Biochemist: The target is a dinitrogenase iron-molybdenum cofactor biosynthesis protein: MKVCVTAVSPGLEAEVDPRFGRAQYFVIVETDTMDCESIPNPNINAVGGAGIQSAQLVAEKGCKVVITGHVGPNAAQALQAAGVKVITGAQGLKVREAIEKFVKGDLKAEEINVSSNQSDMQSLKKEFEELKSKISELEERIKKLEQK

The starting minibinder is: SNLSPGELSEENQRSAMVMQKELYRKKRILQEAARRLKARGSPEANAIVRDINAILEEIDDLIDKGD

Computed backbone of the complex, before any changes:
């Protein structure tokens, strides 16, 4: 089974990167052999959609599970759509430790719950609208100053 | 709405992509404005730069929450 672990550096001895979409590396481990491929994240500086693009990347590599620290709702939706399960809260482990715990059944992979994810998306959308309002007010102050 | 789980997931992905692209666009506009206002250097311009920097932090936090 292919499992992706987000990591701060390459290899099985790397520490888990708590971020998913902008993790420094994706370490893809074949759990039957412990062979691994470490991919520098091409999406770390993406303009929009890093979580979605990173989810697509790990799915295209054939990963069935992602082990990481945190997952945002954009990334969670993309992983769920691709049939990739997620284990969160792995910060503080090395990649090898995370894989060994997963194989032993000490880490539980979950499917993303659509209702819970929809609630997270609504909260995110609300924050976005509030921020847009603040930005619009700030843009008006800039405009008035520069017209002087 | 009447969307199935798969259709709802696809709509949320599109909405999320639009949202993040807009945040990055606004971030770049505000960064450029901050550079212009720093060059002015007046007390009023400097106050707006401080408010720009606070908003840039909120933009970055919201981007991170989505990823």
């Amino acid at each position: 089974m292919k499992v992706c672990v987000t990591a701060v550096s390459p290899g099985l001895e790397a520490e888990v990167d708590p971020r998913f979409g902008r993790a420094q590396y994706f370490v893809i481990v074949e759990t039957d052999t412990m062979d691994c491929e470490s991919i520098p994240n091409p999406n770390i500086n993406a303009v929009g959609g890093a979580g979605i693009q990173s989810a697509q990347l790990v799915a295209e590599k054939g990963c069935k599970v992602v082990i990481t620290g945190h997952v945002g709702p954009n990334a969670a939706q993309a992983l769920q759509a691709a049939g990739v399960k997620v284990i969160t809260g792995a910060q503080g482990l090395k990649v090898r430790e995370a894989i060994e715990k997963f194989v032993k059944g000490d880490l539980k992979a979950e499917e993303i719950n659509v209702s819970s994810n929809q609630s997270d998306m609504q909260s995110l959308k609300k924050e976005f609208e509030e921020l847009k309002s603040k930005i619009s007010e700030l843009e008006e102050r800039i405009k008035k100053l520069e017209q002087k | 709405s009447n969307l199935s789980p798969g259709e709802l997931s696809e709509e949320n992905q599109r909405s999320a992509m639009v949202m993040q692209k807009e945040l990055y666009r606004k971030k770049r506009i505000l960064q450029e404005a901050a550079r212009r206002l720093k060059a002015r250097g007046s007390p009023e311009a400097n106050a707006i730069v401080r408010d720009i920097n606070a908003i840039l932090e909120e933009i970055d936090d919201l981007i991170d929450k989505g990823d």

All structures and binding outcomes here are predictions, untested by experiment.

Does the binder attach better after A16→S + E22→F?

Structural biologist: In the binder's first helix, A16 rests against target N74, and E22 against target F128. The mutant is predicted to attach about as before. Serine hydrogen-bonds to N74, and phenylalanine adds target K132, but binder M19 loses target L124, perhaps cancelling the gains. The parent sequence changes only upon improvement, so neither replacement stays.

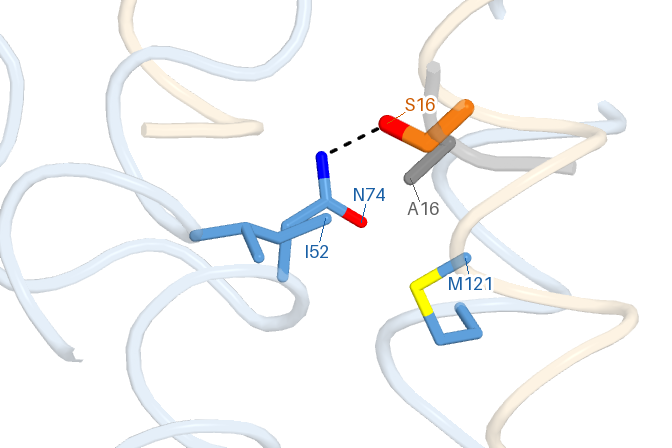
A16→S near target I52, N74 and M121, with the old side chain gray, the new orange and target residues blue. In every panel, a dashed line is a polar contact in that particular model; the text counts only contacts that most of the models share.

Biochemist: What is the expected outcome of S9→A + S15→A?

Structural biologist: In helix one, S9 hydrogen-bonds to target Q80, and S15 grazes target K125. Predicted binding is comparable to the parent's. A9 bonds through its backbone to target Q77, while A15 has no lasting partner, so both hydroxyls seem dispensable.

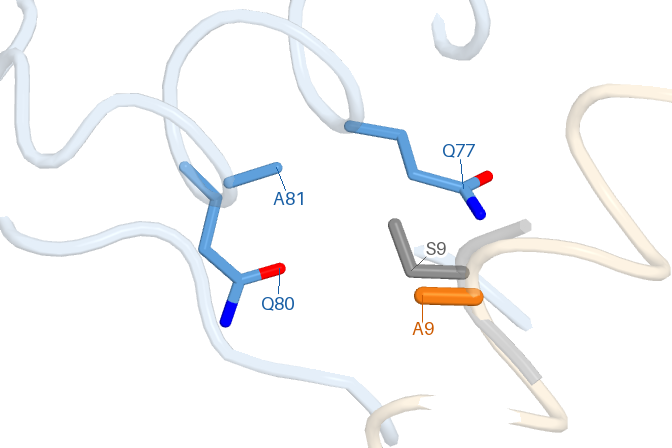
S9→A beside target Q77, Q80 and A81.

Biochemist: Which way does binding move with I52→Y + L62→E?

Structural biologist: In helix two, I52 meets target L138 and I142, and L62 meets target L124, E127 and F128. Modelled binding moves neither way. Tyrosine only brushes L138. Glutamate keeps leucine's partners, adds target L131 and hydrogen-bonds to the F128 backbone, possibly offsetting repulsion from E127.

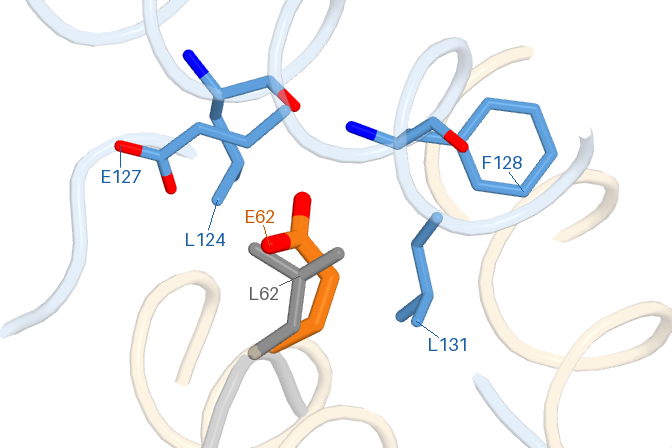
L62→E among target L124, E127, F128 and L131.

Biochemist: What is your verdict on R36→E + A47→G?

Structural biologist: R36 in helix one forms a salt bridge with target E146, and A47 in helix two skims target R141. The verdict is neutral, with predicted binding flat. G47 still skims R141, while E36 puts two negative charges together, suggesting that the bridge contributes little.

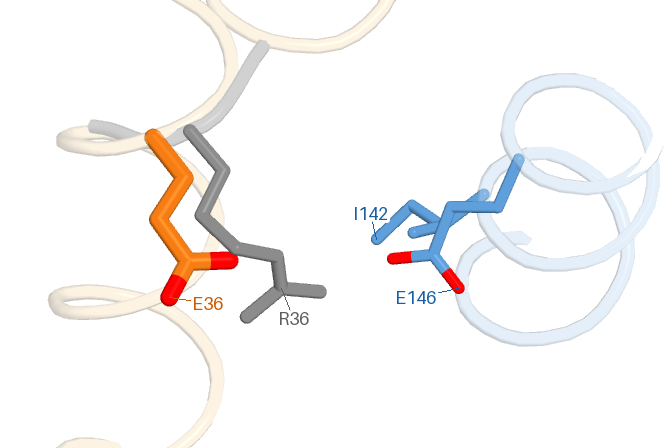
R36→E near target I142 and E146.

Biochemist: Would Q13→R + K26→R be preferred over the parent sequence?

Structural biologist: In helix one, Q13 touches target A78, while K26 lies against target I135 and pairs with target E139. Neither sequence is predicted to bind better. R13 only grazes target Q77. R26 preserves both of lysine's contacts, probably because it is also long and positive.

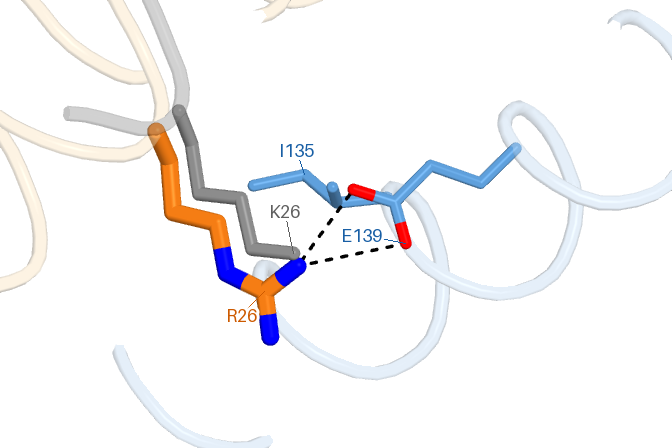
K26→R beside target I135 and E139.

Biochemist: What does L62→I + K65→Y do to binding?

Structural biologist: Late in helix two, L62 contacts target L124, E127 and F128, and K65 pairs with E127. Predicted binding holds steady. Isoleucine exchanges F128 for target L131, and tyrosine covers target P73 and L124, so nonpolar contact may compensate for the lost charge pair.

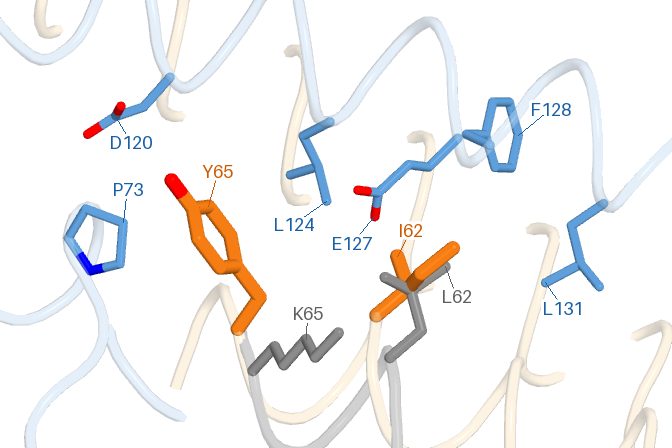
L62→I + K65→Y with target P73, L124, E127, F128 and L131.

Biochemist: Does the binder attach better with L8→Y + M19→L?

Structural biologist: In helix one, L8 touches target Q118, and M19 sits against target L124 and F128. No, modelled attachment is much the same. Y8 finds no stable partner, while L19 retains both of methionine's, suggesting that either hydrophobic side chain suits this patch.

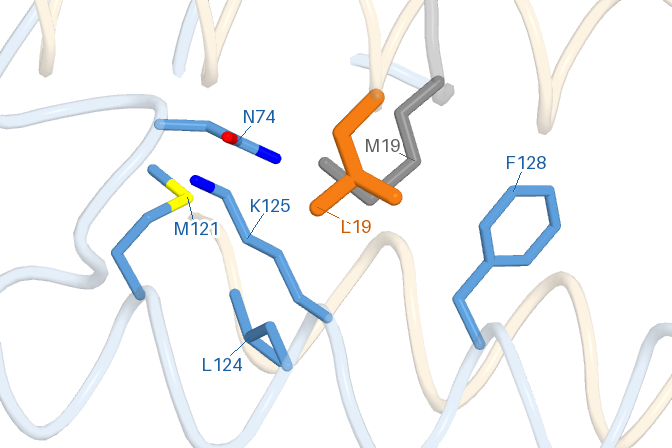
M19→L near target M121, L124, K125 and F128.

Biochemist: What should we expect from N12→E + A45→D?

Structural biologist: N12 in helix one contacts target Q77 and M121 and hydrogen-bonds to target Q118. A45 in helix two brushes target L145. Expected binding is comparable to the parent's. D45 remains peripheral, and E12 loses all steady contact. The contacts don't explain this tolerance.

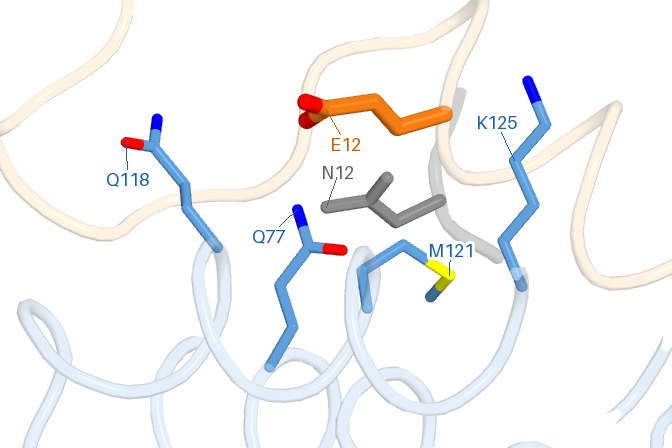
N12→E near target Q77, Q118, M121 and K125.

Biochemist: In which direction does D64→T + D67→V take binding?

Structural biologist: D64 in helix two has no steady partner. The binder's terminal D67 forms a salt bridge with target R22 and hydrogen bonds with the backbones of target G21 and G51. The direction is upward: predicted binding improves, and this becomes the parent sequence. The binder repositions, with T64 against target K64 and V67 against the target's V65, K85, I87 and F102. Valine plausibly suits that largely hydrophobic patch, though neither replacement can be credited alone.

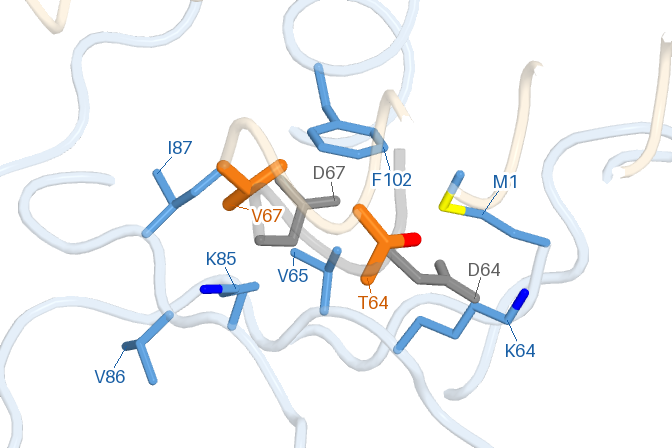
D64→T + D67→V near target K64, V65, K85, I87 and F102, with the old binder superimposed on the new pose.

Biochemist: How do you judge S15→A + Y24→R?

Structural biologist: In helix one, S15 skims target M121 and K125, and Y24 now lies on target F102 and V103. Neutral: computed binding is flat. The binder moves again, leaving A15 grazing K125 and R24 near the likewise positive target R22. New contacts from binder Q13 to target I52 and N74 may compensate.

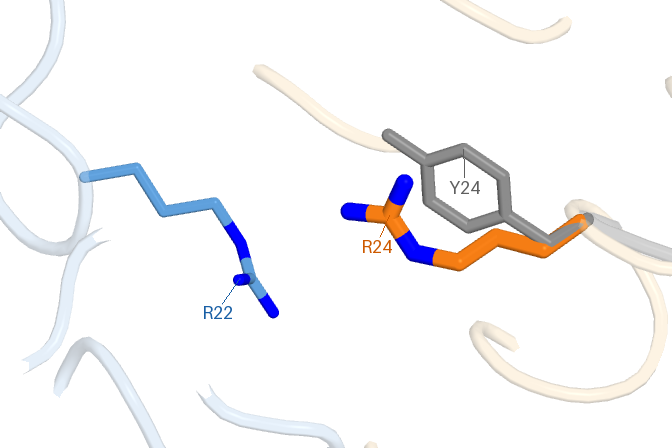
Y24→R near target R22, with the old binder superimposed on the new pose.

Biochemist: Would you choose E58→G + I59→L over the parent sequence?

Structural biologist: In helix two, E58 touches target L131 and pairs with target K134, while I59 meets target I135. No, the parent is predicted to bind better. In an altered pose, G58 hardly reaches L131, L59 meets target F128 and L131, and binder K26 loses its bridge to target E139. Lost salt bridges and glycine's tendency to loosen helices could contribute, but the replacements' effects aren't separable.

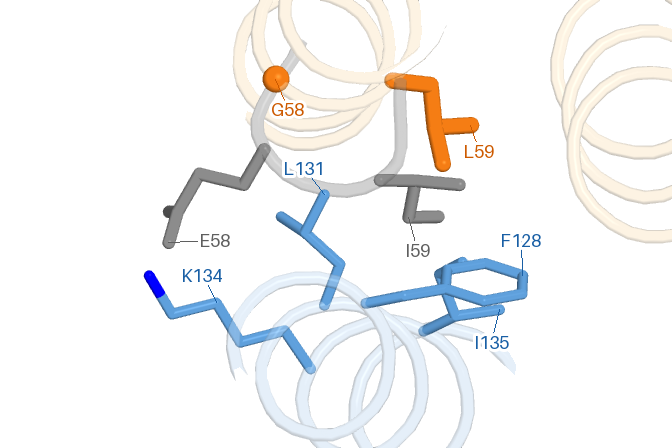
E58→G + I59→L with target F128, L131, K134 and I135.

Biochemist: What effect does E22→F + G66→L have?

Structural biologist: E22 in helix one contacts target F128, and G66, ending helix two, grazes target L124. The pair strengthens predicted binding and is carried forward. The binder resettles with F22 against target F128 and K132, and L66 against L124. Greater hydrophobic burial is a likely reason. E22→F brings no gain alongside A16→S, which hints at a role for leucine, but that mutant has a different parent.

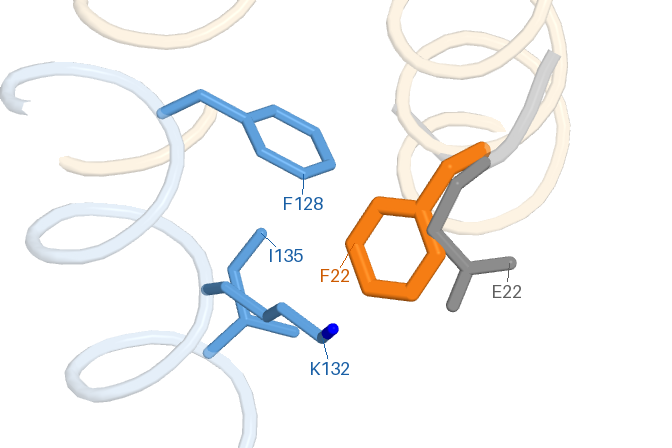
E22→F near target F128, K132 and I135, with the old binder superimposed on the new pose.

Biochemist: Does L37→S + I55→R make the binder attach better?

Structural biologist: L37 in helix one touches target E146, and I55 in helix two meets target L131, K134 and L138. No, predicted attachment is about as before. S37 just brushes target L145. R55 keeps K134 and L138, its long hydrocarbon stem perhaps standing in for isoleucine despite K134's like charge.

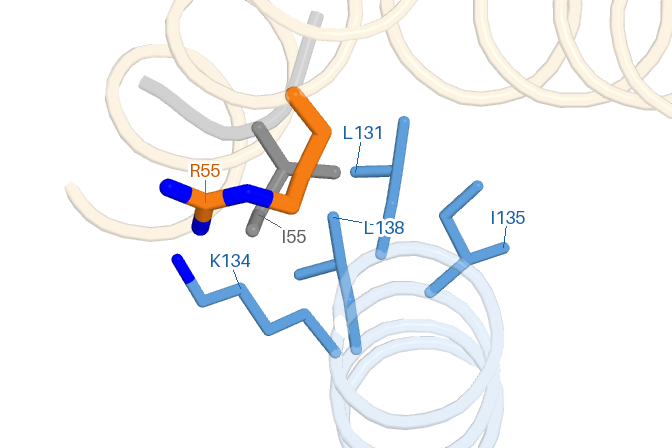
I55→R among target L131, K134, I135 and L138.

Biochemist: What outcome is expected for Y24→A + V67→D?

Structural biologist: Binder Y24 now lacks a steady partner, while terminal V67 rests on target R22 and shares a backbone hydrogen bond with target G72. Binding is expected to improve, making this the parent sequence. A24 skims target V47. The restored D67 pairs with R22, touches target G51 and bonds backbone to backbone with target N74 and A75. An acid probably suits R22 better than valine does, although removing tyrosine's bulk may also help.

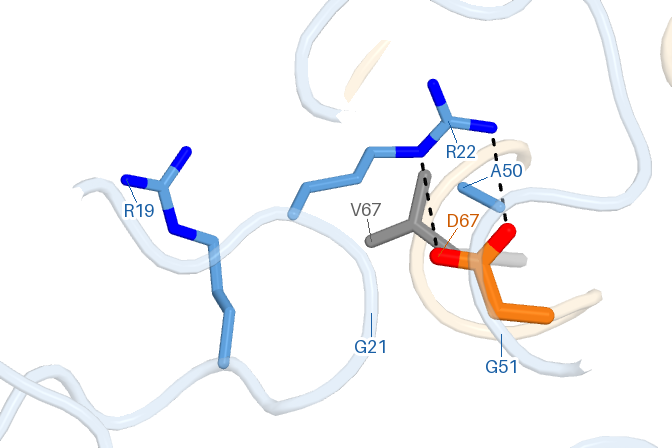
V67→D beside target R19, G21, R22, A50 and G51.

Biochemist: Which way does A33→L + D51→G move binding?

Structural biologist: A33 in helix one touches target I142, and D51 in helix two pairs with target R141. No directional change is predicted. Leucine keeps I142 without adding partners, and glycine only grazes target L138, so this salt bridge also seems expendable.

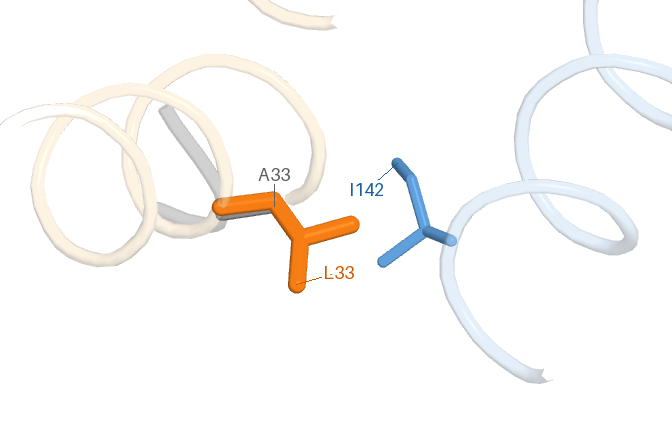
A33→L beside target I142.

Biochemist: What verdict does R36→H + R40→V get?

Structural biologist: Late in helix one, R36 pairs with target E146, and R40 brushes target L145 and E146. Neutral: modelled binding stays level. Neither new residue holds a contact, suggesting that this end of the helix matters little.

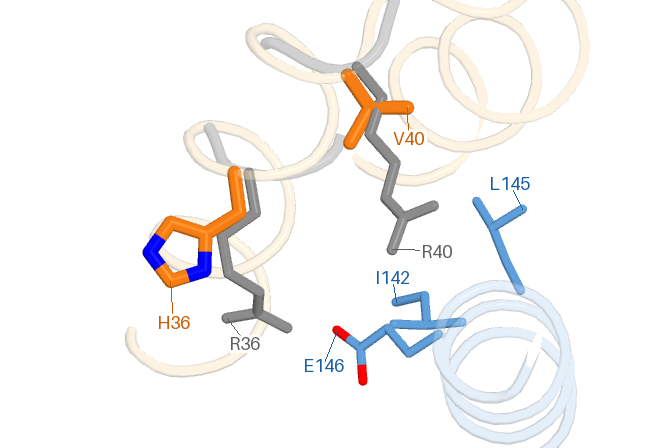
R36→H + R40→V near target I142, L145 and E146.

Biochemist: Would L23→R + D67→Y be preferred over the parent sequence?

Structural biologist: L23 in helix one nestles against target F128 and L131, while terminal D67 engages target R22, G51, N74 and A75. No, the parent is predicted to bind far better. The binder is displaced, with R23 pairing with target D32 and Y67 lying on target K85, I87 and F102. Putting charge at a hydrophobic contact while removing the terminal acid probably disrupts both sites, though either replacement could dominate.

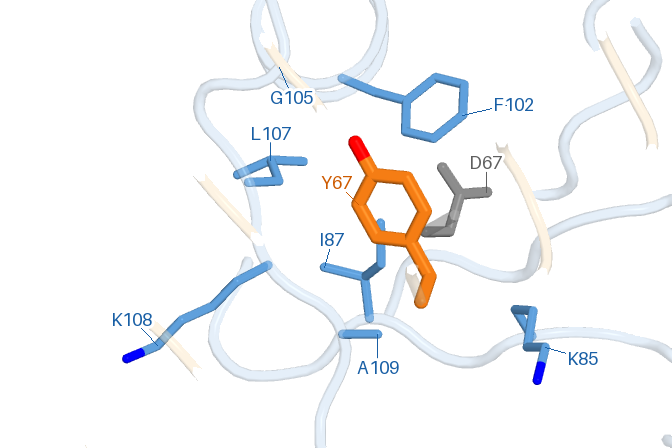
D67→Y near target K85, I87 and F102, with the old binder superimposed on the new pose.

Biochemist: Which design is best overall?

Structural biologist: It carries E22→F + Y24→A + D64→T + G66→L, with D67 restored. Its interface is confidently modelled, and its predicted binding is far better than the starting design's: SNLSPGELSEENQRSAMVMQKFLARKKRILQEAARRLKARGSPEANAIVRDINAILEEIDDLITKLD

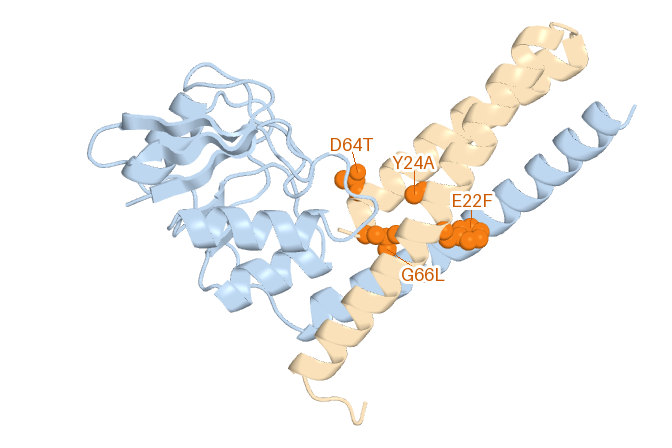
The final complex, with the target pale blue, the binder pale orange and side chains differing from the start as orange spheres.

Biochemist: What does this target want from a binder?

Structural biologist: The predictions favor hydrophobic side chains along the target's helical stripe of L124, F128, L131, I135, L138, I142 and L145. Binder M19, F22 and L23 supply them from helix one, and I48, I52, I55, I59, L62 and L66 from helix two. In the final pose, they also favor a terminal aspartate facing target R22, together with a small residue at binder position 24.

Opposite charges flank the stripe, including binder K26 with target E139 and binder E58 with target K134, though the bridges from binder R36 and D51 appear optional. The combinations to avoid, on these predictions, are glycine at binder position 58 with leucine at 59 and, above all, arginine at 23 with tyrosine at 67.